Biochemist: Which surface does this nanobody cover on its target, a UPAR/Ly6 domain-containing protein from Opisthorchiidae flukes? Here are the sequences, numbered sequentially rather than by an antibody scheme.

Target: MIIFLFAALVLKASQAQDDGPRFSCYHTRDLNFNPDTATILPNCQNCVLEETFSAGRLIAVNRLCVGKTCQSFQHVYNGNGQNRYCCTSQLCNVDKETAEKCRT

Starting nanobody: QVQLVETGGGLVQAGGSLRLSCAASGRTSDFSIMAWFRQAPGTEREFVALITRGGKTAYADSVKGRFVISRDNDKNMAYLQMNSLKSEDTAIYYCGAESYKKRSSGGYYRSKTYWGQGTQVTVSS

Co-folded model of the target and the binder:
């Protein structure tokens, strides 16, 4: 089971049937993300951090609380597109590096 | 450098209440998140509750409605009010804290995590 709010991050699984462990995730599309005040939703099965690129520039970062189905992908080509990071620990979608360490 | 110290543990009858405190000492630290975890014998440390500097909270389902986390940012303190205690709440309770740093390019990353040594809570029937 992987439960990390903190730097002692360990990825492993054990859990109740059919729904697995639940986490709190940041859930916001605000342009000025602040981890101290951003909305947190409980009972998420996955957290998402999604980067949007246009003309080689990072133009948005979205943070989502989602359910059981979550697929990570990196679809940025010629500076356009999105990267998605799915992760399973408390507030793991705070940044890309944390989400990558907790990726499912 | 930074030390977290838990107090307020002890023996309590089922249905009773306890209030845990976590004090940060050493150099002044400004934690983005403070949290409580617990560990019963023969189990892994499990999440109990967290609170952000801005007052956002989250709870494990097993404690929601019975436990209340709070913090005093000026004193670098976090608290866990535990009500309606059950024998299943018997564990060592650990305080944790995290700082996030802002990158020069924008965004945040987790910089440092601190743990206390824990305080025993024992709920008797």
């Amino acid at each position: 089971m992987i439960i990390f709010l903190f730097a002692a991050l360990v990825l492993k699984a054990s859990q109740a049937q059919d729904d697995g462990p639940r986490f709190s995730c940041y859930h916001t599309r605000d342009l000025n993300f602040n981890p101290d005040t951003a909305t947190i939703l409980p009972n998420c099965q996955n957290c998402v951090l999604e980067e949007t690129f246009s003309a080689g520039r990072l133009i948005a970062v979205n943070r989502l609380c989602v359910g059981k189905t979550c697929q990570s992908f990196q679809h940025v080509y010629n500076g356009n597109g999105q990267n998605r990071y799915c992760c399973t620990s408390q507030l793991c979608n705070v940044d890309k590096e944390t989400a990558e360490k907790c990726r499912t | 450098q930074v030390q977290l110290v838990e107090t307020g543990g002890g023996l309590v009858q089922a249905g009773g209440s306890l209030r845990l405190s976590c004090a940060a000492s050493g150099r002044t630290s400004d934690f983005s998140i403070m949290a409580w975890f617990r560990q019963a014998p023969g189990t892994e440390r499990e999440f109990v509750a967290l609170i952000t500097r801005g007052g956002k909270t989250a709870y494990a389902d097993s404690v929601k409605g019975r436990f209340v986390i709070s913090r005093d940012n000026d004193k670098n303190m976090a608290y866990l009010q535990m009500n309606s205690l059950k024998s299943e709440d018997t564990a060592i309770y650990y305080c944790g804290a995290e700082s996030y740093k802002k990158r020069s390019s924008g965004g945040y990353y987790r910089s440092k995590t601190y743990w206390g040594q824990g305080t025993q809570v024992t709920v008797s029937s």

Structural biologist: Mostly loops. CDR2 meets the target around Asp36, CDR3 reaches target Phe33, Pro35 and the stretch from Val94 to Glu97, and several binder residues surround target Phe6. These structures and all effects on binding are computed predictions, not measurements.

Biochemist: Suppose I claim that A97H+R103I binds better than the parent sequence. Do you agree?

Structural biologist: I disagree; it is predicted to bind worse. In CDR3, Ala97 grazes target Phe6 and Arg103 forms a salt bridge with target Glu97. Isoleucine cannot supply that charge, and histidine may crowd the alanine's space. The mutant has no reliable placement, so either could be responsible.

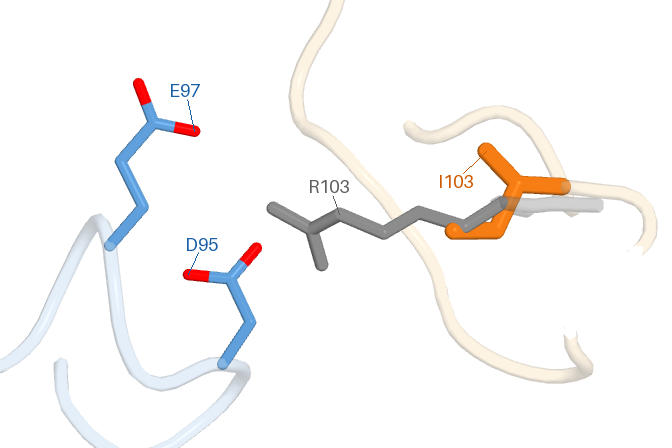
R103I near target Asp95 and Glu97, with the old side chain gray, the new one orange and target residues blue. Only one of the repeated predictions is pictured each time, with dashes for its possible hydrogen bonds; a bond that most other predictions lack is treated as absent in the text.

Biochemist: What's the likely effect of T52N+G106S+G107N?

Structural biologist: Likely a gain in binding. In CDR2, Thr52 hydrogen-bonds to the backbone of target Asp36. Asn52, with its longer-reaching amide, bonds to the backbone of Pro35, Asp36 and Ala38 and rests against Ile40. In CDR3, where neither glycine has a stable contact, Ser106 adds none and Asn107 bonds to the target's Leu31 backbone. The pose also shifts, so the credit cannot be divided. All three edits enter the parent sequence.

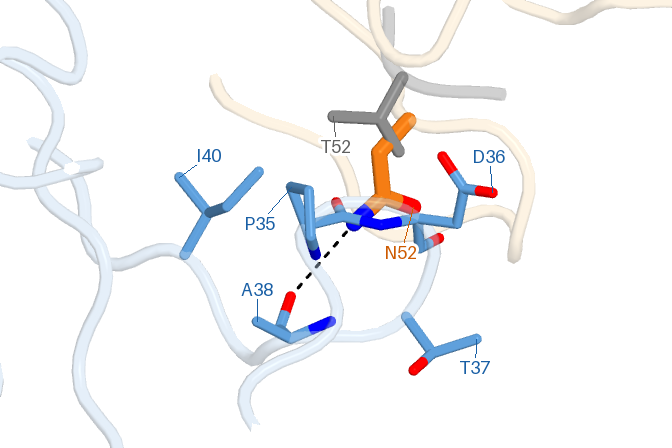
T52N beside target Pro35, Asp36, Thr37, Ala38 and Ile40.

Biochemist: Does S32L+I33V improve complementarity with the target?

Structural biologist: No, predicted binding worsens sharply, and the model cannot settle on a pose. In the parent's CDR1, Ser32 hydrogen-bonds to target Asp36, while Ile33 lies against target Phe6 and Leu91. Leucine puts a greasy group where a hydroxyl meets a carboxylate, and valine shortens a hydrophobic contact. Either might hurt.

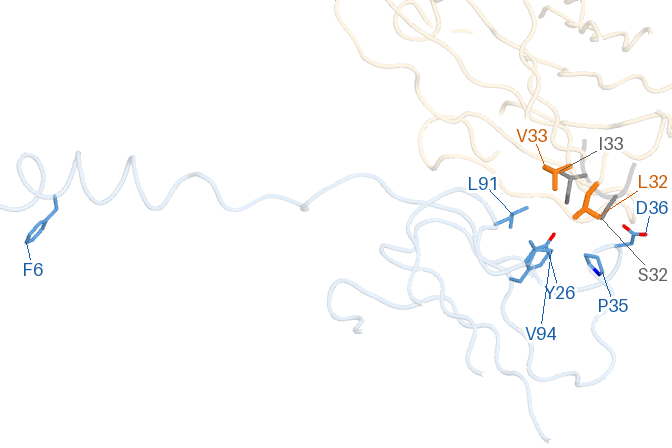
S32L and I33V with target Phe6, Pro35, Asp36 and Leu91.

Biochemist: If we swap in N52R+E98R+T113D, does the binder hold on any differently?

Structural biologist: Yes, it is expected to lose some hold. Arg52 keeps the bonds to target Pro35 and Ala38 but lets go of Asp36. In CDR3, Arg98 trades glutamate's contacts with target Leu5 and Phe6 for a bond to the Leu91 backbone, and Asp113 loses threonine's contact with Phe6. The pose moves, and binder Ile33 and Leu50 come off Leu91, so no single cause stands out.

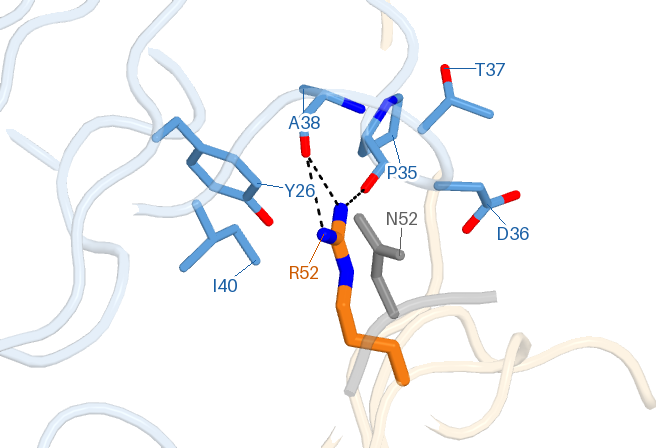
N52R beside target Pro35, Asp36, Ala38 and Ile40.

Biochemist: Would Y108S be a gain or a loss?

Structural biologist: A predicted gain, and it joins the parent sequence. In CDR3, Tyr108 hydrogen-bonds to target Glu51 and leans on Asp95, whereas serine only skims Asp95 and Glu97. Binder Ala58 gains contact with target Pro42, but Arg53 loses its salt bridge to target Asp36, and Asn107 its bond to target Leu31. The contacts don't readily explain the improvement; perhaps the binder seats more easily without the tyrosine.

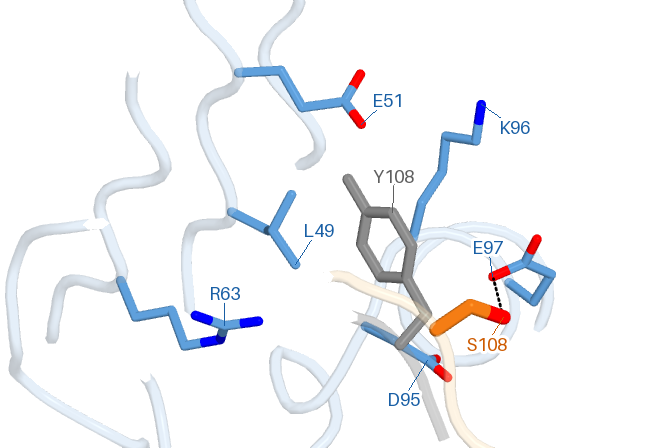
Y108S with target Glu51, Asp95, Lys96 and Glu97.

Biochemist: My next claim is that G54H beats the parent sequence. Agree or disagree?

Structural biologist: Disagree; it is modelled as far worse, with no dependable pose. Gly54 in CDR2 makes a backbone-to-backbone hydrogen bond with target Asp36. That close approach probably needs glycine's small size or its freedom to adopt unusual backbone angles.

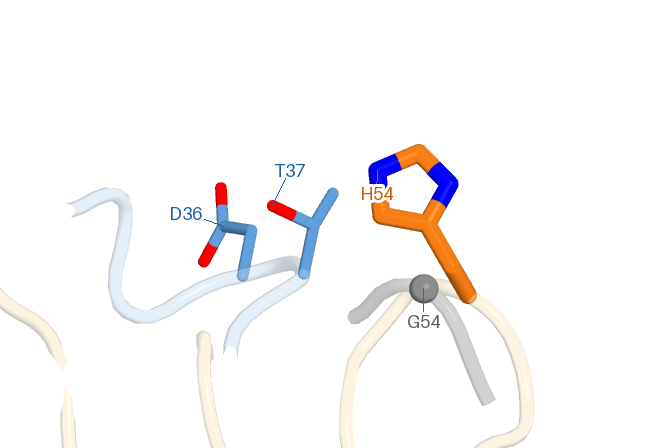
G54H beside target Asp36 and Thr37.

Biochemist: What should we expect from Y100E+Y109I?

Structural biologist: Likely a large loss. Both CDR3 tyrosines cover target Pro35 and Val94, and Tyr109 also contacts Phe33 and Asp95, with a backbone hydrogen bond to the latter. Glutamate brings charge to a largely nonpolar patch, and isoleucine lacks the broad ring. The mutant finds no convincing placement, so I can't separate the two effects.

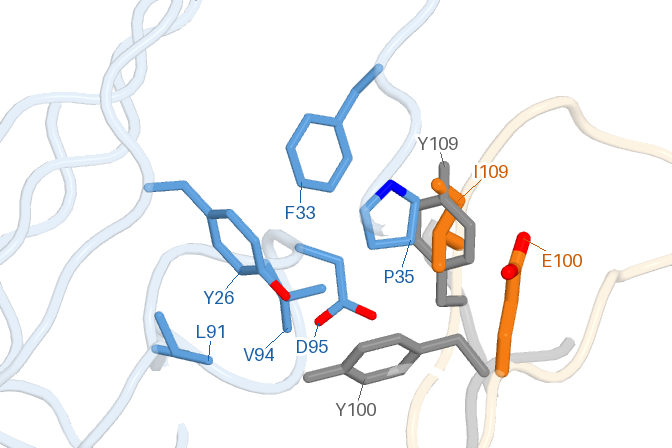
Y100E and Y109I with target Phe33, Pro35, Val94 and Asp95.

Biochemist: Does Y109K make a better fit?

Structural biologist: No, computed binding falls steeply. Lysine only brushes target Phe33, Pro35, Asp95 and Glu97, and the backbone bond disappears. A positive charge near two acids apparently cannot replace the tyrosine's close packing.

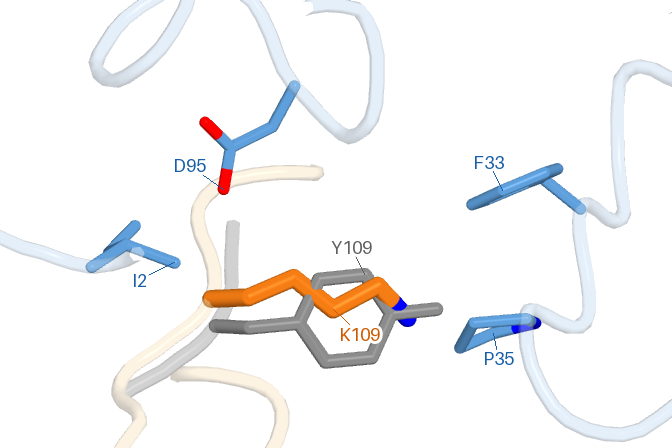
Y109K with target Phe33, Pro35 and Asp95, the old binder laid onto the new pose.

Biochemist: With R53A+S108K swapped in, does the hold change?

Structural biologist: Yes, it weakens in the prediction. Ala53 in CDR2 still sits against target Asp36, as arginine does, and makes a backbone bond to it. Lys108, like serine, only grazes target Asp95 and Glu97, with no salt bridge. These contacts leave the loss unexplained.

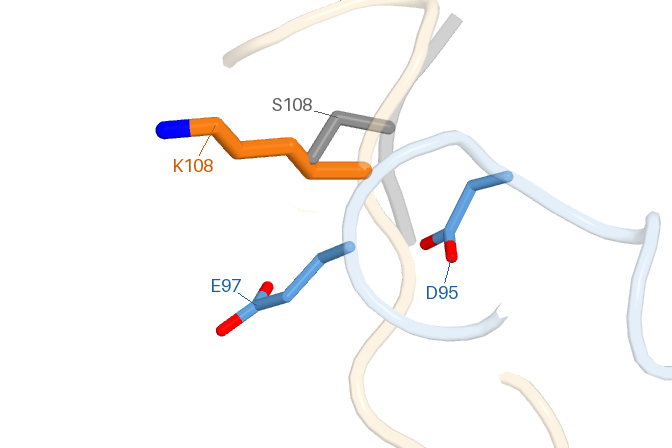
S108K near target Asp95 and Glu97.

Biochemist: Is S108H a gain or a loss?

Structural biologist: Neither, by the prediction. Histidine exchanges serine's light contacts for packing against target Lys96, while binder Asn107 picks up target Leu49 and a backbone bond with Lys96. These additions bring no evident benefit, so Ser108 stays. Since this ring is tolerated, bulk alone may not be the tyrosine's drawback.

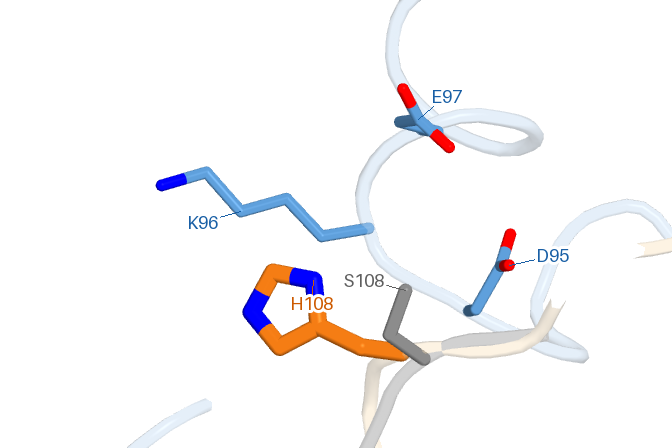
S108H with target Asp95, Lys96 and Glu97.

Biochemist: I claim N52H is a better binder than the parent sequence. Agreed?

Structural biologist: No; it is predicted to be much worse, and its pose is uncertain. Asn52 bonds to the target backbone at Pro35, Asp36 and Ala38. Histidine can hydrogen-bond too, but its rigid ring probably cannot match the compact amide's geometry. Threonine and arginine each make only part of that network.

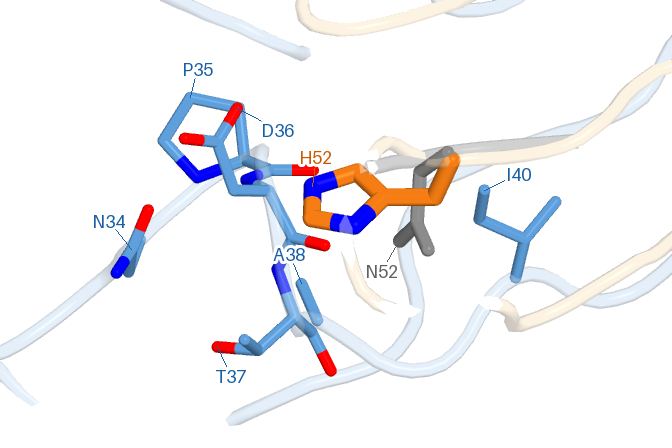
N52H with target Pro35, Asp36, Ala38 and Ile40, the variant laid onto the earlier design's pose.

Biochemist: What's the likely effect of N107G?

Structural biologist: Likely no real change. By now Asn107 only skims target Leu58 and Asp95, and glycine still skims Asp95. The side chain seems to contribute little in this parent sequence, though it stays.

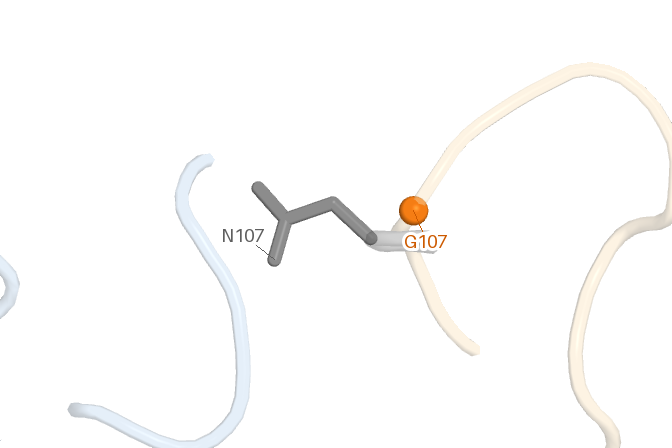
N107G, with no target residue close enough to be drawn.

Biochemist: Does L50R improve complementarity?

Structural biologist: No, modelled binding worsens greatly. Leu50 in CDR2 nestles against target Ile40 and Leu91. Arginine keeps Ile40 and hydrogen-bonds to target Ser24 and Gln90, but leaves Leu91, and framework Phe47 loses its contact with Gln90. The new bonds presumably don't repay putting a charge into a hydrophobic spot.

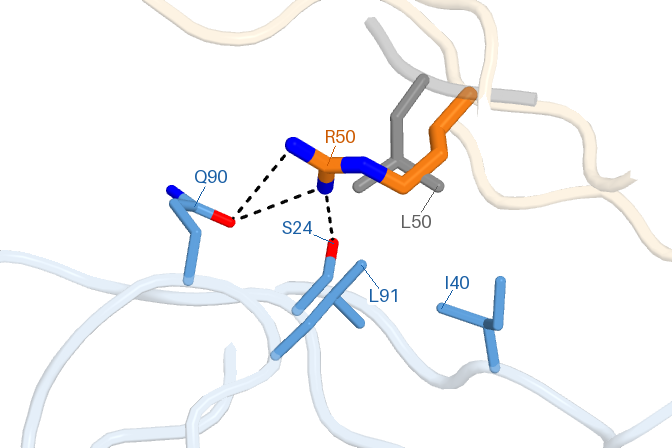
L50R among target Ser24, Ile40, Gln90 and Leu91.

Biochemist: If we swap in Y109P, does the binder grip differently?

Structural biologist: Yes, it is expected to lose much of its grip. Proline touches target Phe33 but gives up Pro35, Val94 and Asp95, including the backbone bond. It has neither tyrosine's reach nor a backbone NH. Binder Arg53 regains its salt bridge to target Asp36, which evidently doesn't compensate.

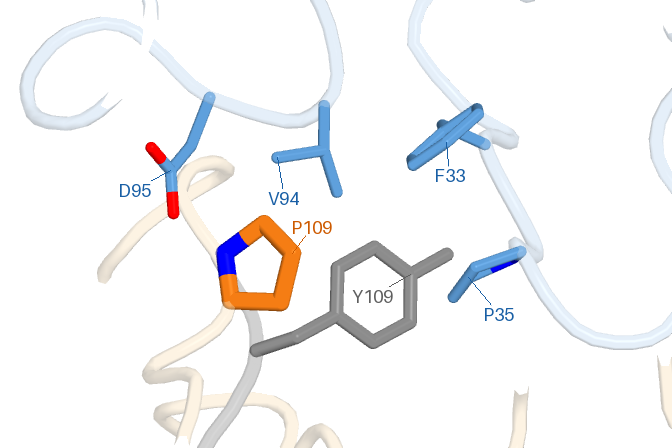
Y109P with target Phe33, Pro35, Val94 and Asp95.

Biochemist: Would I33V+Y100M be a gain or a loss?

Structural biologist: Neither; predicted binding is about equal, and the parent sequence stands. Val33 keeps isoleucine's contact with target Leu91, and Met100 covers target Pro35 and Val94 as tyrosine does. Hydrophobic character seems sufficient at both sites. That casts suspicion on S32L in the earlier pair, although the parent differs.

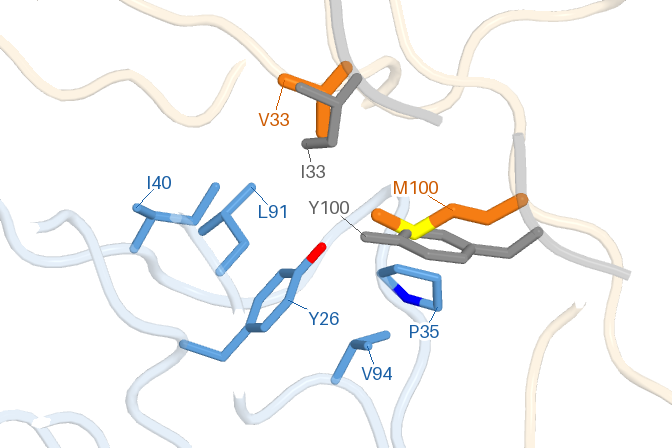
I33V and Y100M with target Pro35, Leu91 and Val94.

Biochemist: Suppose I say Y59K+K112Y binds better than the parent sequence. Agree or disagree?

Structural biologist: Agree, it is predicted to bind better, and both edits are carried forward. Lys59 in CDR2 brushes target Pro42 and Asn43 just as tyrosine does, and position 112 in CDR3 has no lasting target contact before or after. The contacts offer no explanation; an effect on loop shape is only a guess.

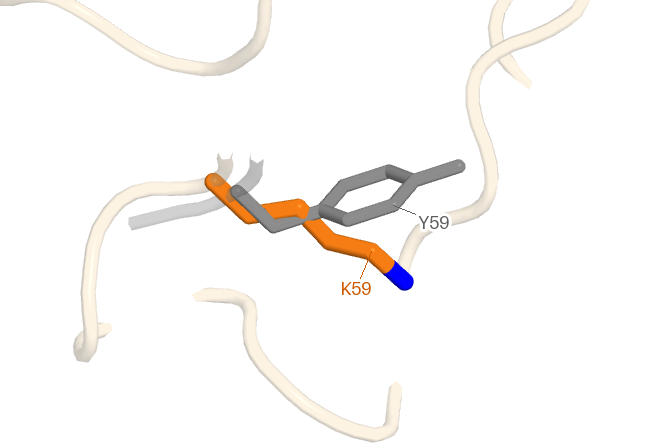
Y59K, with no target residue close enough to be drawn.

Biochemist: What is D30G+S111Y likely to do?

Structural biologist: Likely weaken binding. Position 30 in CDR1 has no stable contact either way. Tyr111 in CDR3 reaches target Phe4 and Thr98, which serine doesn't, and binder Arg53 and Arg103 form salt bridges with target Asp36 and Glu97. Added contacts don't account for a loss; glycine might loosen CDR1, but nothing isolates it.

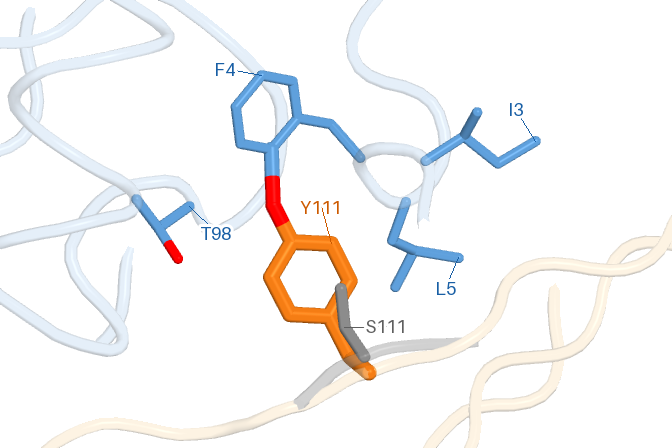
S111Y with target Phe4 and Thr98, the old binder laid onto the new pose.

Biochemist: Does D30G+K59Y+E98R improve the fit?

Structural biologist: No, predicted binding drops a long way. Contacts at 30 and 59 are unchanged, while Arg98 grazes target Gln90, Leu91 and Val94, where glutamate now has no firm partner. The pose shifts: binder Lys56 loses its bond to the target's Thr37 backbone, and Tyr109 its packing against target Asp95. Both mutants containing E98R shift and fare worse, but each carries other edits.

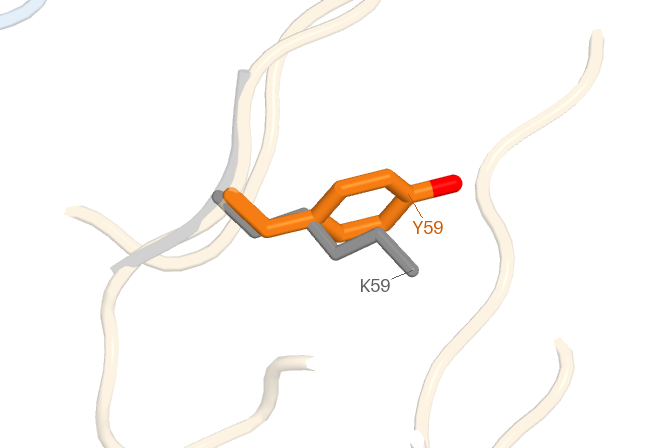
K59Y, with no target residue close enough to be drawn.

Biochemist: Which design comes out best overall?

Structural biologist: The one carrying T52N+Y59K+G106S+G107N+Y108S+K112Y. It is predicted to bind far better than the start, with a confidently modelled interface.

Final nanobody: QVQLVETGGGLVQAGGSLRLSCAASGRTSDFSIMAWFRQAPGTEREFVALINRGGKTAKADSVKGRFVISRDNDKNMAYLQMNSLKSEDTAIYYCGAESYKKRSSSNSYRSYTYWGQGTQVTVSS

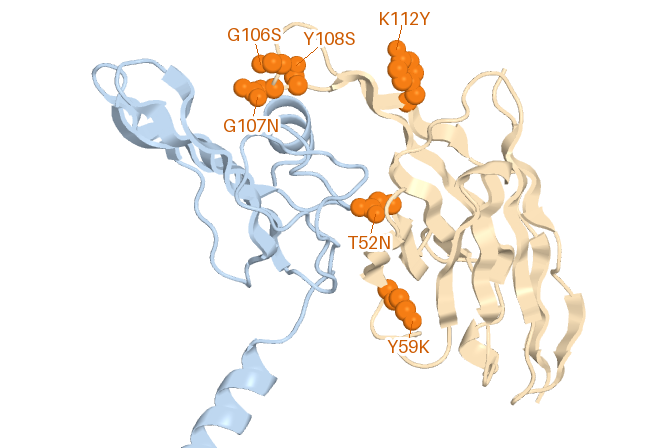
The whole final complex, with the target pale blue, the binder pale orange and side chains that differ from the start as orange spheres.

Biochemist: So what does this target want from a binder?

Structural biologist: The predictions favor hydrogen bonds to its loop from Pro35 to Ala38, supplied by a compact asparagine at binder position 52 and glycine at 54, supported by Ser32, Arg53 and Lys56. They also favor nonpolar cover nearby: binder Leu50 on target Ile40 and Leu91, isoleucine or valine at 33 on Leu91, and tyrosine or methionine at 100 on Pro35 and Val94. Binder Tyr109 spans target Phe33, Pro35, Val94 and Asp95, and no tested replacement matches it. Positions 107 and 108 are more forgiving, though serine is preferred over tyrosine at 108, and Lys59 with Tyr112 helps for unclear reasons. The predictions argue against histidine at 52 or 54, charge at 50 or 109, and trading the central hydrophobic packing for extra polar contacts.